Mutating a nanobody against elongation factor P

The target is elongation factor P, with the sequence: MISSNDFRTGTTIEIDGQVWRVVEFLHVKPGKGSAFVRTKLKSVRNGNVVEKTFRAGESVQQAVLEKSNLQHTYVESGDYVFMDMTSFEETRLSSDQIGRGSKYLKEGMEVNVIFYKDKVLEVELPISITLKVTETDPGVKGDTASGGTKPAILETGAQVMVPLFISVGEMIKVDTRNDSYLGREN

The starting nanobody, numbered sequentially like the target, is: QVQLQESGGGTVQPGGSLKLSCSAAPESYSRLFAMGWFRQAPGQEREFVAGIRLSIGITYYADSVKGRFTISRDNAMNAVYLQMNSVKAEDTAVYYCAAAIESRGPRKAENYDYWGQGTQVTVSS

Predicted starting complex, target first:
């Protein structure tokens, strides 16, 4: 349990089985009426932000999260298998648990997994990753980096848009959050 | 086409040691995700012994060999090794090196795409 008076940015709380992160808070002492704490809460599960107001000193269930660093080792029976880099035990995550970033997972990649009450709550991929292009069309326009783009398929199966000068076999850097090309890796 | 070259087989006394080697051409080796060792005794199915992820070095062992056998890699030499210590009569088998070009689990023979010809290990007094 945590008091609403003790909220800080980054505090995690549970309301009705959902885990929320405090991203903003404001203590308000009106001239009449009881003091309260106005918050913006971000859902850990889906990123939605809502406003919620708490009475000052209201007891709220604190969510104590656990974070594990895992290294991807292989795929088996539709699951992504990882090695926990502290315990050295195998952990299995489904594509649903990993989310949209699963299309970028390559053997050796490290992720952070956030747990609450032994359930996977969030999987954090590296913001920037380097992957090989396995399929793309030849460029049809001049070879300027600011020109048009074309789709490319990466070694993990993910599709990203790349400059026309990118060829099969090149290693490229990708932003995993927005699927954008960041440049070539030499 | 990946060709695997095995060596190091032979006869060894119970409690003794033997080291198996398996190598591939540099071009072939660089495409591999994993290598491993399987063994087959007469009348038995091929069974997993040890495996290693080539890029990250993580190793796997059958329960029957844990603590006695060590798999290792030398990516500069394009090779993996199986150090067999404290060998037992039940370790007698043909040992096969295997290699995978896809990122699949280490323990099932069907997850490996290329196989060596096999090398005989015989444990006898």
């Amino acid at each position: 349990m945590i008091s609403s008076n003790d909220f800080r940015t980054g505090t995690t709380i549970e309301i009705d089985g959902q885990v929320w992160r405090v991203v903003e808070f404001l203590h308000v002492k009106p001239g009449k009426g009881s003091a309260f704490v106005r918050t913006k809460l971000k859902s850990v599960r889906n990123g939605n932000v809502v406003e919620k107001t708490f009475r000052a000193g209201e007891s709220v269930q604190q969510a104590v999260l656990e974070k594990s660093n895992l290294q991807h080792t292989y795929v088996e029976s539709g699951d992504y298998v990882f090695m926990d880099m502290t315990s050295f035990e195998e952990t299995r995550l489904s594509s649903d648990q990993i989310g949209r970033g699963s299309k970028y997972l390559k053997e050796g990649m490290e992720v952070n997994v956030i747990f609450y009450k032994d359930k996977v709550l969030e999987v954090e991929l590296p913001i920037s990753i380097t992957l090989k292009v396995t399929e793309t069309d030849p460029g049809v326009k001049g070879d300027t980096a600011s020109g048009g783009t074309k789709p490319a398929i990466l070694e993990t199966g993910a599709q990203v848009m790349v400059p026309l000068f990118i060829s099969v076999g090149e290693m490229i850097k990708v932003d995993t959050r927005n699927d954008s090309y960041l440049g070539r890796e030499n | 086409q990946v060709q695997l070259q095995e060596s190091g087989g032979g006869t060894v006394q119970p409690g003794g040691s033997l080291k198996l080697s398996c190598s591939a051409a540099p071009e072939s080796y660089s495409r591999l995700f994993a290598m491993g060792w399987f063994r087959q005794a007469p009348g038995q199915e091929r069974e997993f012994v040890a495996g290693i992820r080539l890029s990250i070095g993580i190793t796997y062992y059958a329960d029957s060999v844990k603590g006695r056998f060590t798999i290792s890699r030398d990516n500069a030499m394009n090779a993996v090794y199986l150090q067999m210590n404290s060998v037992k009569a039940e370790d007698t088998a043909v040992y096969y090196c295997a290699a995978a070009i896809e990122s699949r689990g280490p323990r099932k023979a069907e997850n490996y795409d290329y196989w060596g010809q096999g090398t005989q290990v015989t444990v006898s007094s």

All structures here, and all verdicts on whether a mutation strengthens, weakens or preserves binding, are computed rather than measured.

1. The first candidate carries R104G in CDR3, where the binder's arginine only grazes target Tyr74 and Val75. It is expected to be a much weaker binder than the starting design. No reliable pose emerges, and such faint contacts do not explain why. Glycine may leave the loop too flexible.

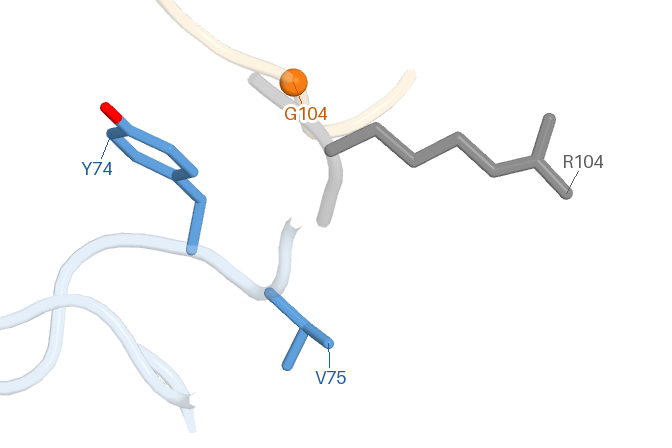
R104G beside target Tyr74 and Val75, with the old side chain gray, the new one orange and target residues blue. In every panel, a dashed line is a polar contact in that particular model; the description keeps to bonds found in a majority of the models.

2. I58V shortens a CDR2 isoleucine that rests against target Met83. Predicted binding is about the same, so the starting design remains the running best. Valine still reaches Met83, which probably explains the tolerance. Elsewhere, binder Ile56 gains contact with target Thr73, while binder Arg53 stops packing against target Tyr74.

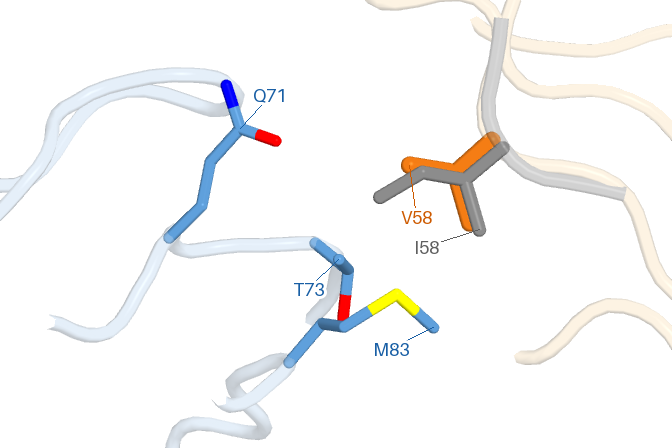
I58V with target Gln71, Thr73 and Met83.

3. K108R exchanges a CDR3 lysine that has no lasting contact with the target. The candidate is expected to bind about as well and is not kept. Arginine preserves the positive charge and likewise finds no steady partner.

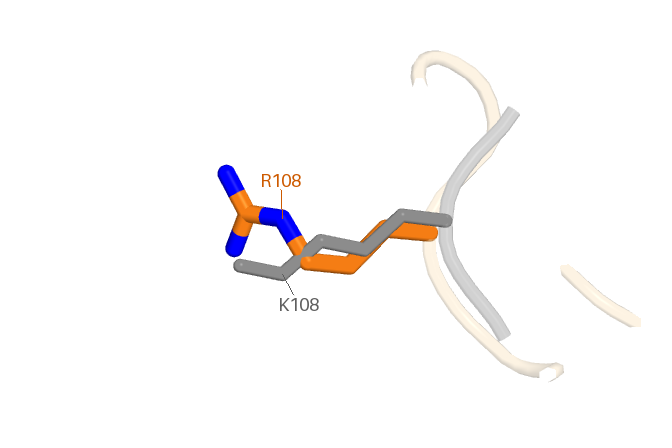
K108R, with no target residue near enough to be drawn.

4. R53L replaces a CDR2 arginine that hydrogen-bonds to the backbone of target Thr73, lies against Tyr74 and Glu107, and forms a salt bridge with that glutamate. This candidate is predicted to bind more tightly and becomes the running best. Leucine simply packs against Thr73, but binder Phe33 now meets target Tyr74, binder Ile58 reaches target Met85, and binder Tyr60 reaches target Met83. The compact side chain apparently lets this hydrophobic face settle closer, outweighing the lost polar bonds.

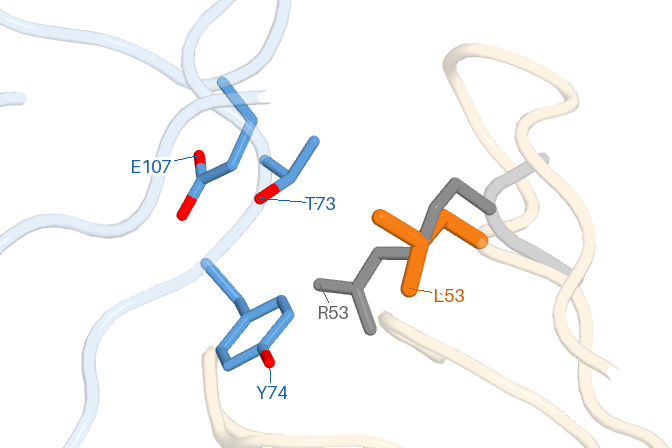
R53L with target Thr73, Tyr74 and Glu107.

5. S103F alters a CDR3 serine that, in the running best, hydrogen-bonds to target Glu107 and the backbone of target Val75. Much weaker binding is predicted, with no dependable pose. Phenylalanine has no hydroxyl to make those bonds, and its ring probably crowds a spot suited to a small residue.

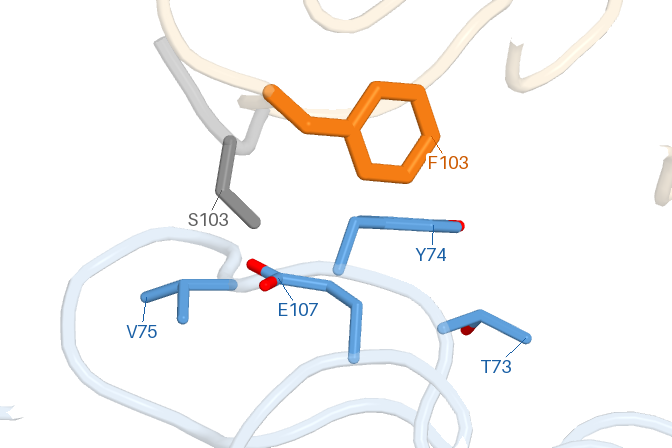
S103F laid onto the earlier design's pose, with target Thr73, Tyr74, Val75 and Glu107.

6. S103R puts arginine in place of the same serine, the partner of target Val75 and Glu107. This candidate is expected to be a far weaker binder. It too lacks a convincing pose. Arginine could in principle pair with Glu107, so size seems to matter more here than complementary charge.

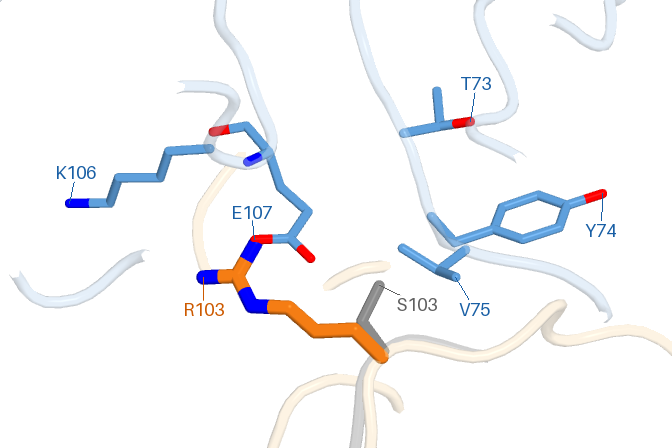
S103R laid onto the earlier design's pose, with target Thr73, Tyr74, Val75, Lys106 and Glu107.

7. L53G removes the CDR2 side chain that sits against target Thr73. The candidate is predicted to bind much more weakly, and its placement on the target is uncertain. Glycine likely leaves a gap where leucine supplied nonpolar surface, and may also loosen the loop.

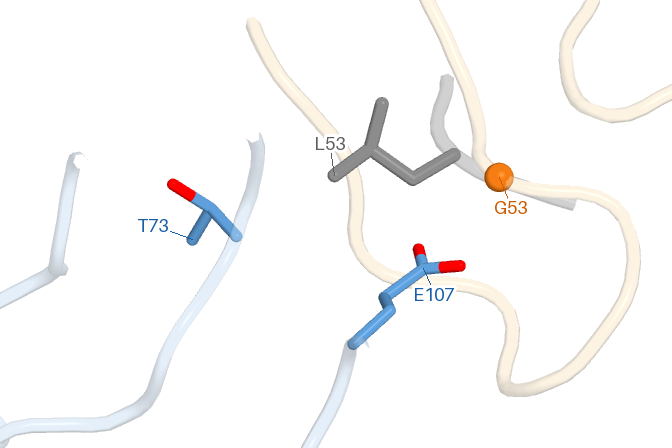
L53G with target Thr73 and Glu107.

8. L53Y swaps that leucine, with its contact to target Thr73, for an aromatic residue. A far weaker binder is expected. No trustworthy pose is found, perhaps because the broad, rigid ring cannot fit a space that accepts leucine or a flexible arginine.

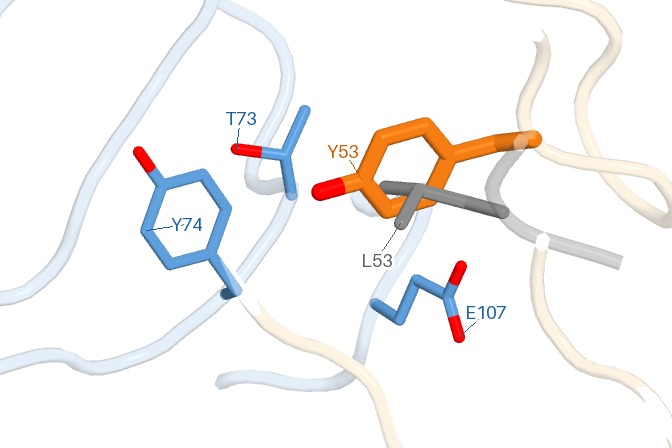
L53Y with target Thr73, Tyr74 and Glu107.

9. Y60N changes a CDR2 tyrosine that packs against target Tyr74 and Met83. Predicted binding weakens sharply, and the model cannot place the candidate with confidence. Asparagine is presumably too short and polar to cover these aromatic and sulfur-containing side chains.

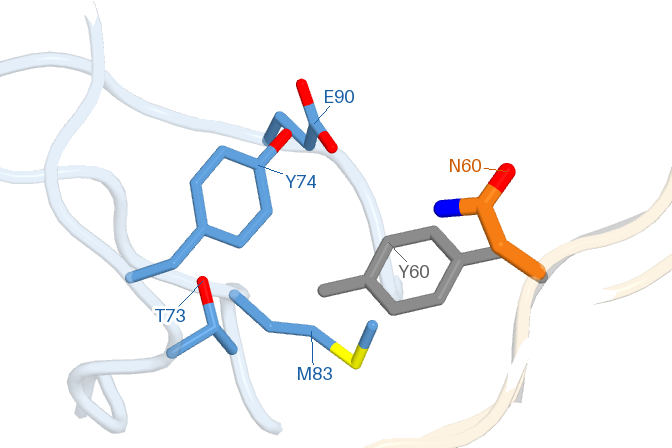
Y60N with target Thr73, Tyr74, Met83 and Glu90.

10. G105Y adds a side chain to a CDR3 glycine that just brushes target Tyr74 and Val75. The result is expected to be a much weaker binder. The new ring does lie against Tyr74, but binder Tyr60 loses target Met83 and hydrogen-bonds to target Glu90 instead. The added bulk may disturb neighboring packing that is worth more than the new contacts.

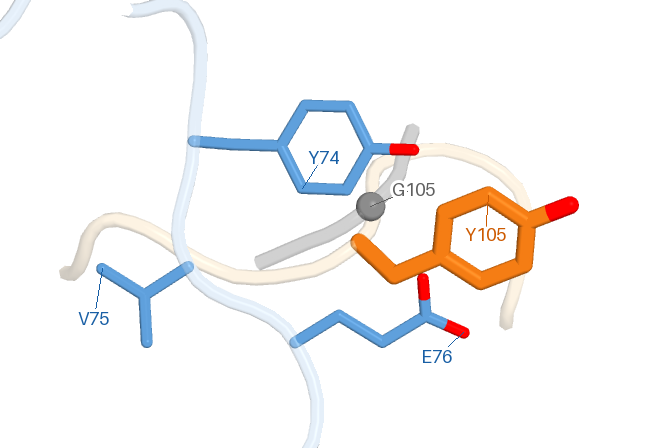
G105Y with target Tyr74, Val75 and Glu76.

11. Y60R substitutes arginine for the tyrosine resting on target Tyr74 and Met83. This candidate is predicted to bind far more weakly and has no well-defined pose. Although target Glu90 is nearby, a flexible cation appears to be a poor replacement for the ring.

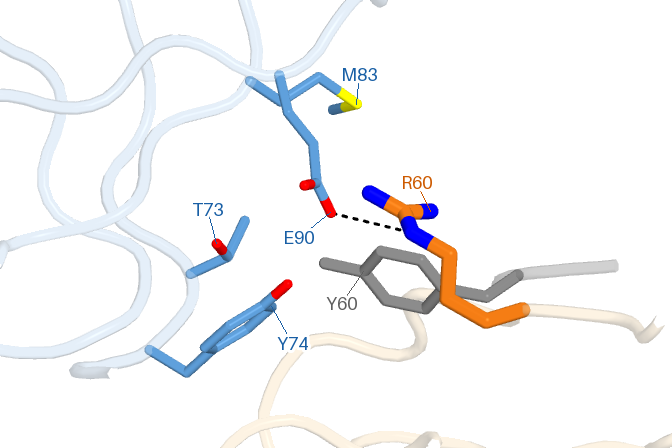
Y60R with target Thr73, Tyr74, Met83 and Glu90.

12. Y60V places a small hydrophobic residue where the binder's ring meets target Tyr74 and Met83. Binding is expected to be much weaker. Valine misses both and only skims target Glu90, suggesting that it lacks the necessary reach. Binder Ile56 and Ile58 gain contact with target Thr73, and binder Arg107 forms a salt bridge with Glu90, but these do not compensate.

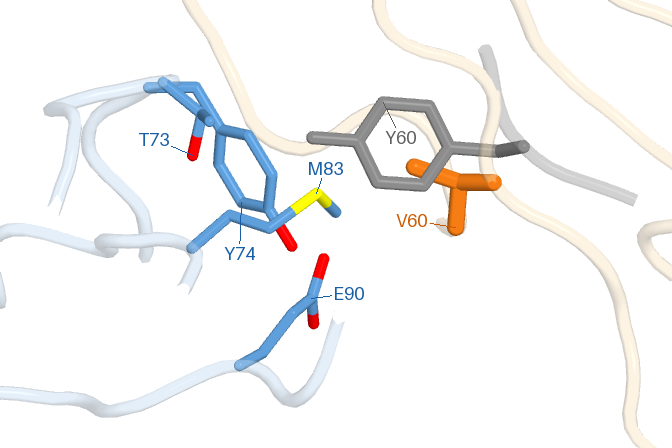
Y60V with target Thr73, Tyr74, Met83 and Glu90.

13. Y60Q trades the same tyrosine, packed against target Tyr74 and Met83, for a longer neutral amide. The prediction is for a far weaker binder. Glutamine hydrogen-bonds to target Glu90, but the ring's contacts vanish and binder Ile58 loses target Met85. The polar bond seems not to repay the lost hydrophobic packing.

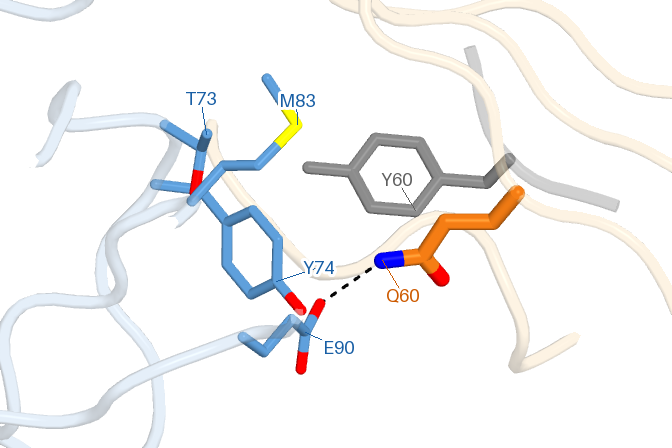
Y60Q with target Thr73, Tyr74, Met83 and Glu90.

14. G105N introduces an amide at the CDR3 glycine that lightly touches target Tyr74 and Val75. The candidate is expected to be a stronger binder, and it takes over as the running best with R53L+G105N. Asparagine packs against Tyr74 and hydrogen-bonds to target Glu76. Binder Arg107 gains a hydrogen bond to Tyr74 and a salt bridge with target Glu90, while binder Ser55 hydrogen-bonds to target Glu107. A modest polar side chain probably suits this spot, where an aromatic ring adjoins an acidic group.

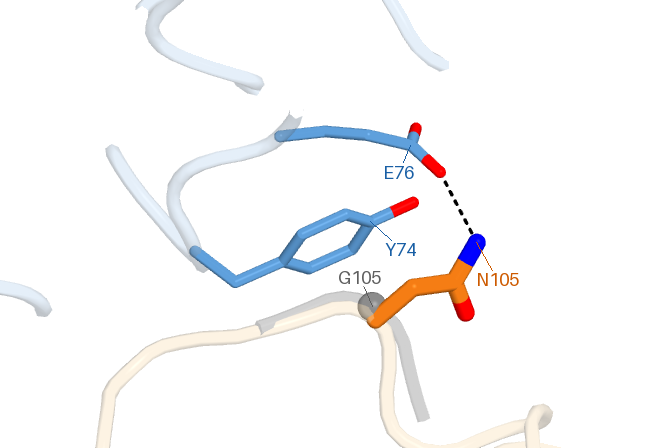
G105N with target Tyr74 and Glu76.

15. Y60L puts leucine into the new running best, whose Tyr60 still contacts target Tyr74 and Met83. It is predicted to bind more weakly. Leucine loses Tyr74 and only grazes target Met83 and Glu90, while the hydrogen bond to target Glu107 passes from binder Ser55 to Ser103. Even a sizable aliphatic group apparently cannot match the ring's flat surface.

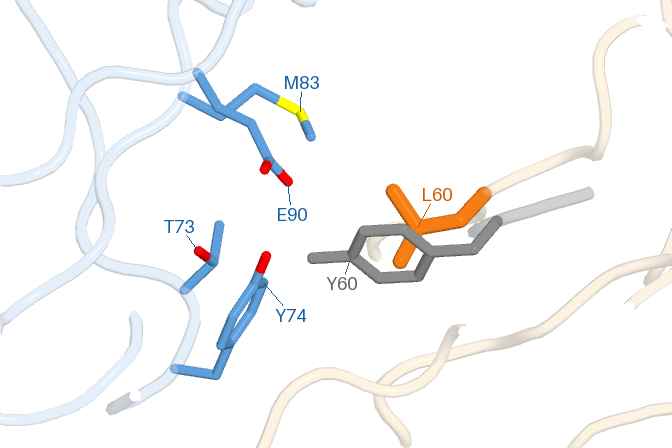
Y60L with target Thr73, Tyr74, Met83 and Glu90.

16. N105L replaces the CDR3 asparagine, which packs against target Tyr74 and hydrogen-bonds to target Glu76. A much weaker binder is predicted. Leucine keeps the packing but cannot make the hydrogen bond. Binder Arg107 also loses its bonds to target Tyr74 and Glu90, and binder Tyr60 loses target Met83. Because the two side chains are similar in size, the amide's polarity is the likely difference.

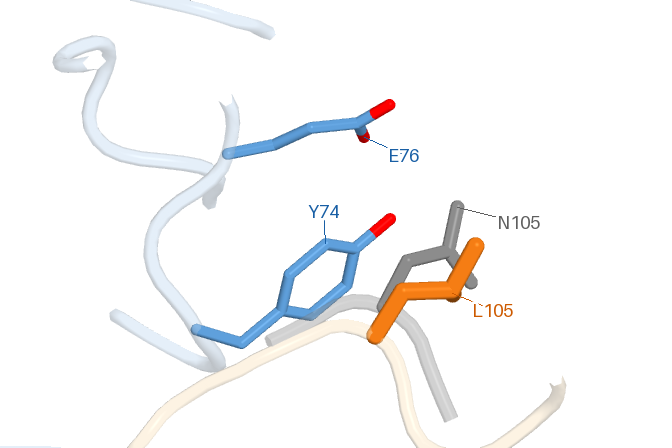
N105L with target Tyr74 and Glu76.

17. I56N changes a CDR2 isoleucine that now lies against target Glu107 and Gly108. This candidate is expected to bind more weakly. Asparagine gives up that packing for a hydrogen bond to target Gln71. Binder Ser55 loses its bond to Glu107, which binder Ser103 now touches and hydrogen-bonds to. Nonpolar cover of this target loop seems more valuable than the new bonds.

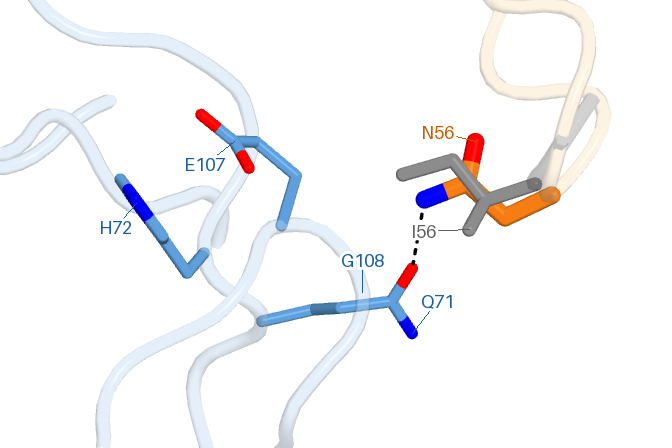
I56N with target Gln71, His72, Glu107 and Gly108.

18. Y60E puts an acid in place of the tyrosine that contacts target Tyr74 and Met83. Far weaker binding is predicted, without a credible pose. Glutamate removes the aromatic surface and may also be repelled by target Glu90.

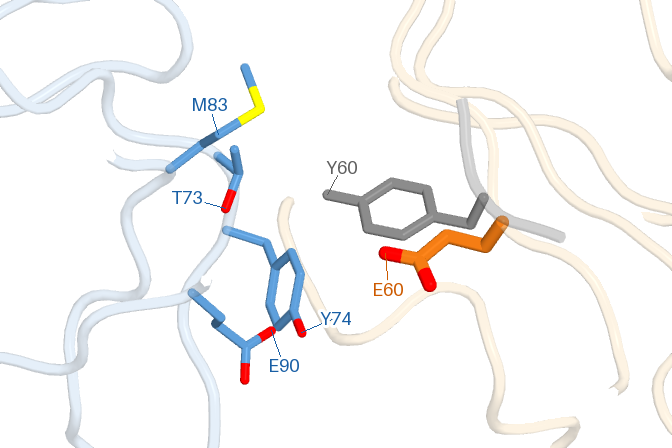
Y60E with target Thr73, Tyr74, Met83 and Glu90.

The best design overall is candidate 14, R53L+G105N. Its interface is modelled with confidence, and it is predicted to bind much more tightly than the starting nanobody.

Its sequence is: QVQLQESGGGTVQPGGSLKLSCSAAPESYSRLFAMGWFRQAPGQEREFVAGILLSIGITYYADSVKGRFTISRDNAMNAVYLQMNSVKAEDTAVYYCAAAIESRNPRKAENYDYWGQGTQVTVSS

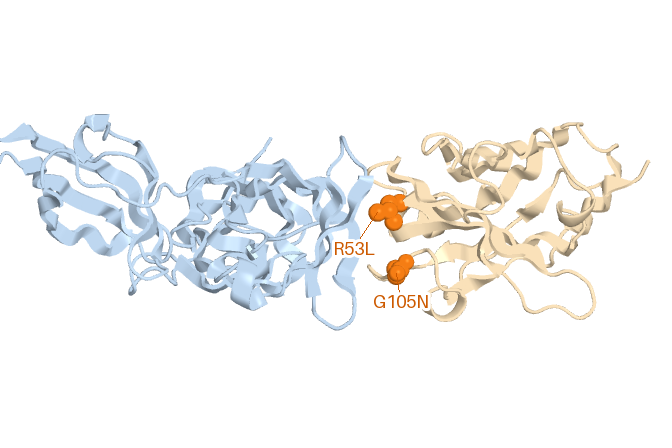
The whole final complex, with the target pale blue, the binder pale orange and the side chains that differ from the start as orange spheres.

The predictions favor a binder that covers the target's strand residues around Tyr74 with well-fitted nonpolar groups and meets the nearby glutamates with polar ones. Binder Phe33, Tyr60, Asn105 and Pro106 all pack against Tyr74. Position 60, which also covers target Met83, does best with tyrosine among the residues tried. Medium-sized aliphatic side chains suit the rest of this face: leucine at 53 against target Thr73, isoleucine at 56 against target Glu107 and Gly108, and isoleucine at 58 against target Met83 and Met85. Valine served equally at 58 in the starting design.

The polar contacts favor a small serine at 103 for the backbone of target Val75 and asparagine at 105 for target Glu76. In the final model, binder Ser55 bonds to target Glu107, binder Arg107 to target Tyr74 and Glu90, and binder Lys108 to Glu76, though no mutation isolates the value of these bonds.

The predictions argue against glycine at binder positions 53 and 104, tyrosine at 53, bulky residues at 103, tyrosine or leucine at 105, and giving up the ring at 60. They also discourage trading packing for an extra hydrogen bond, as at 56 and 60.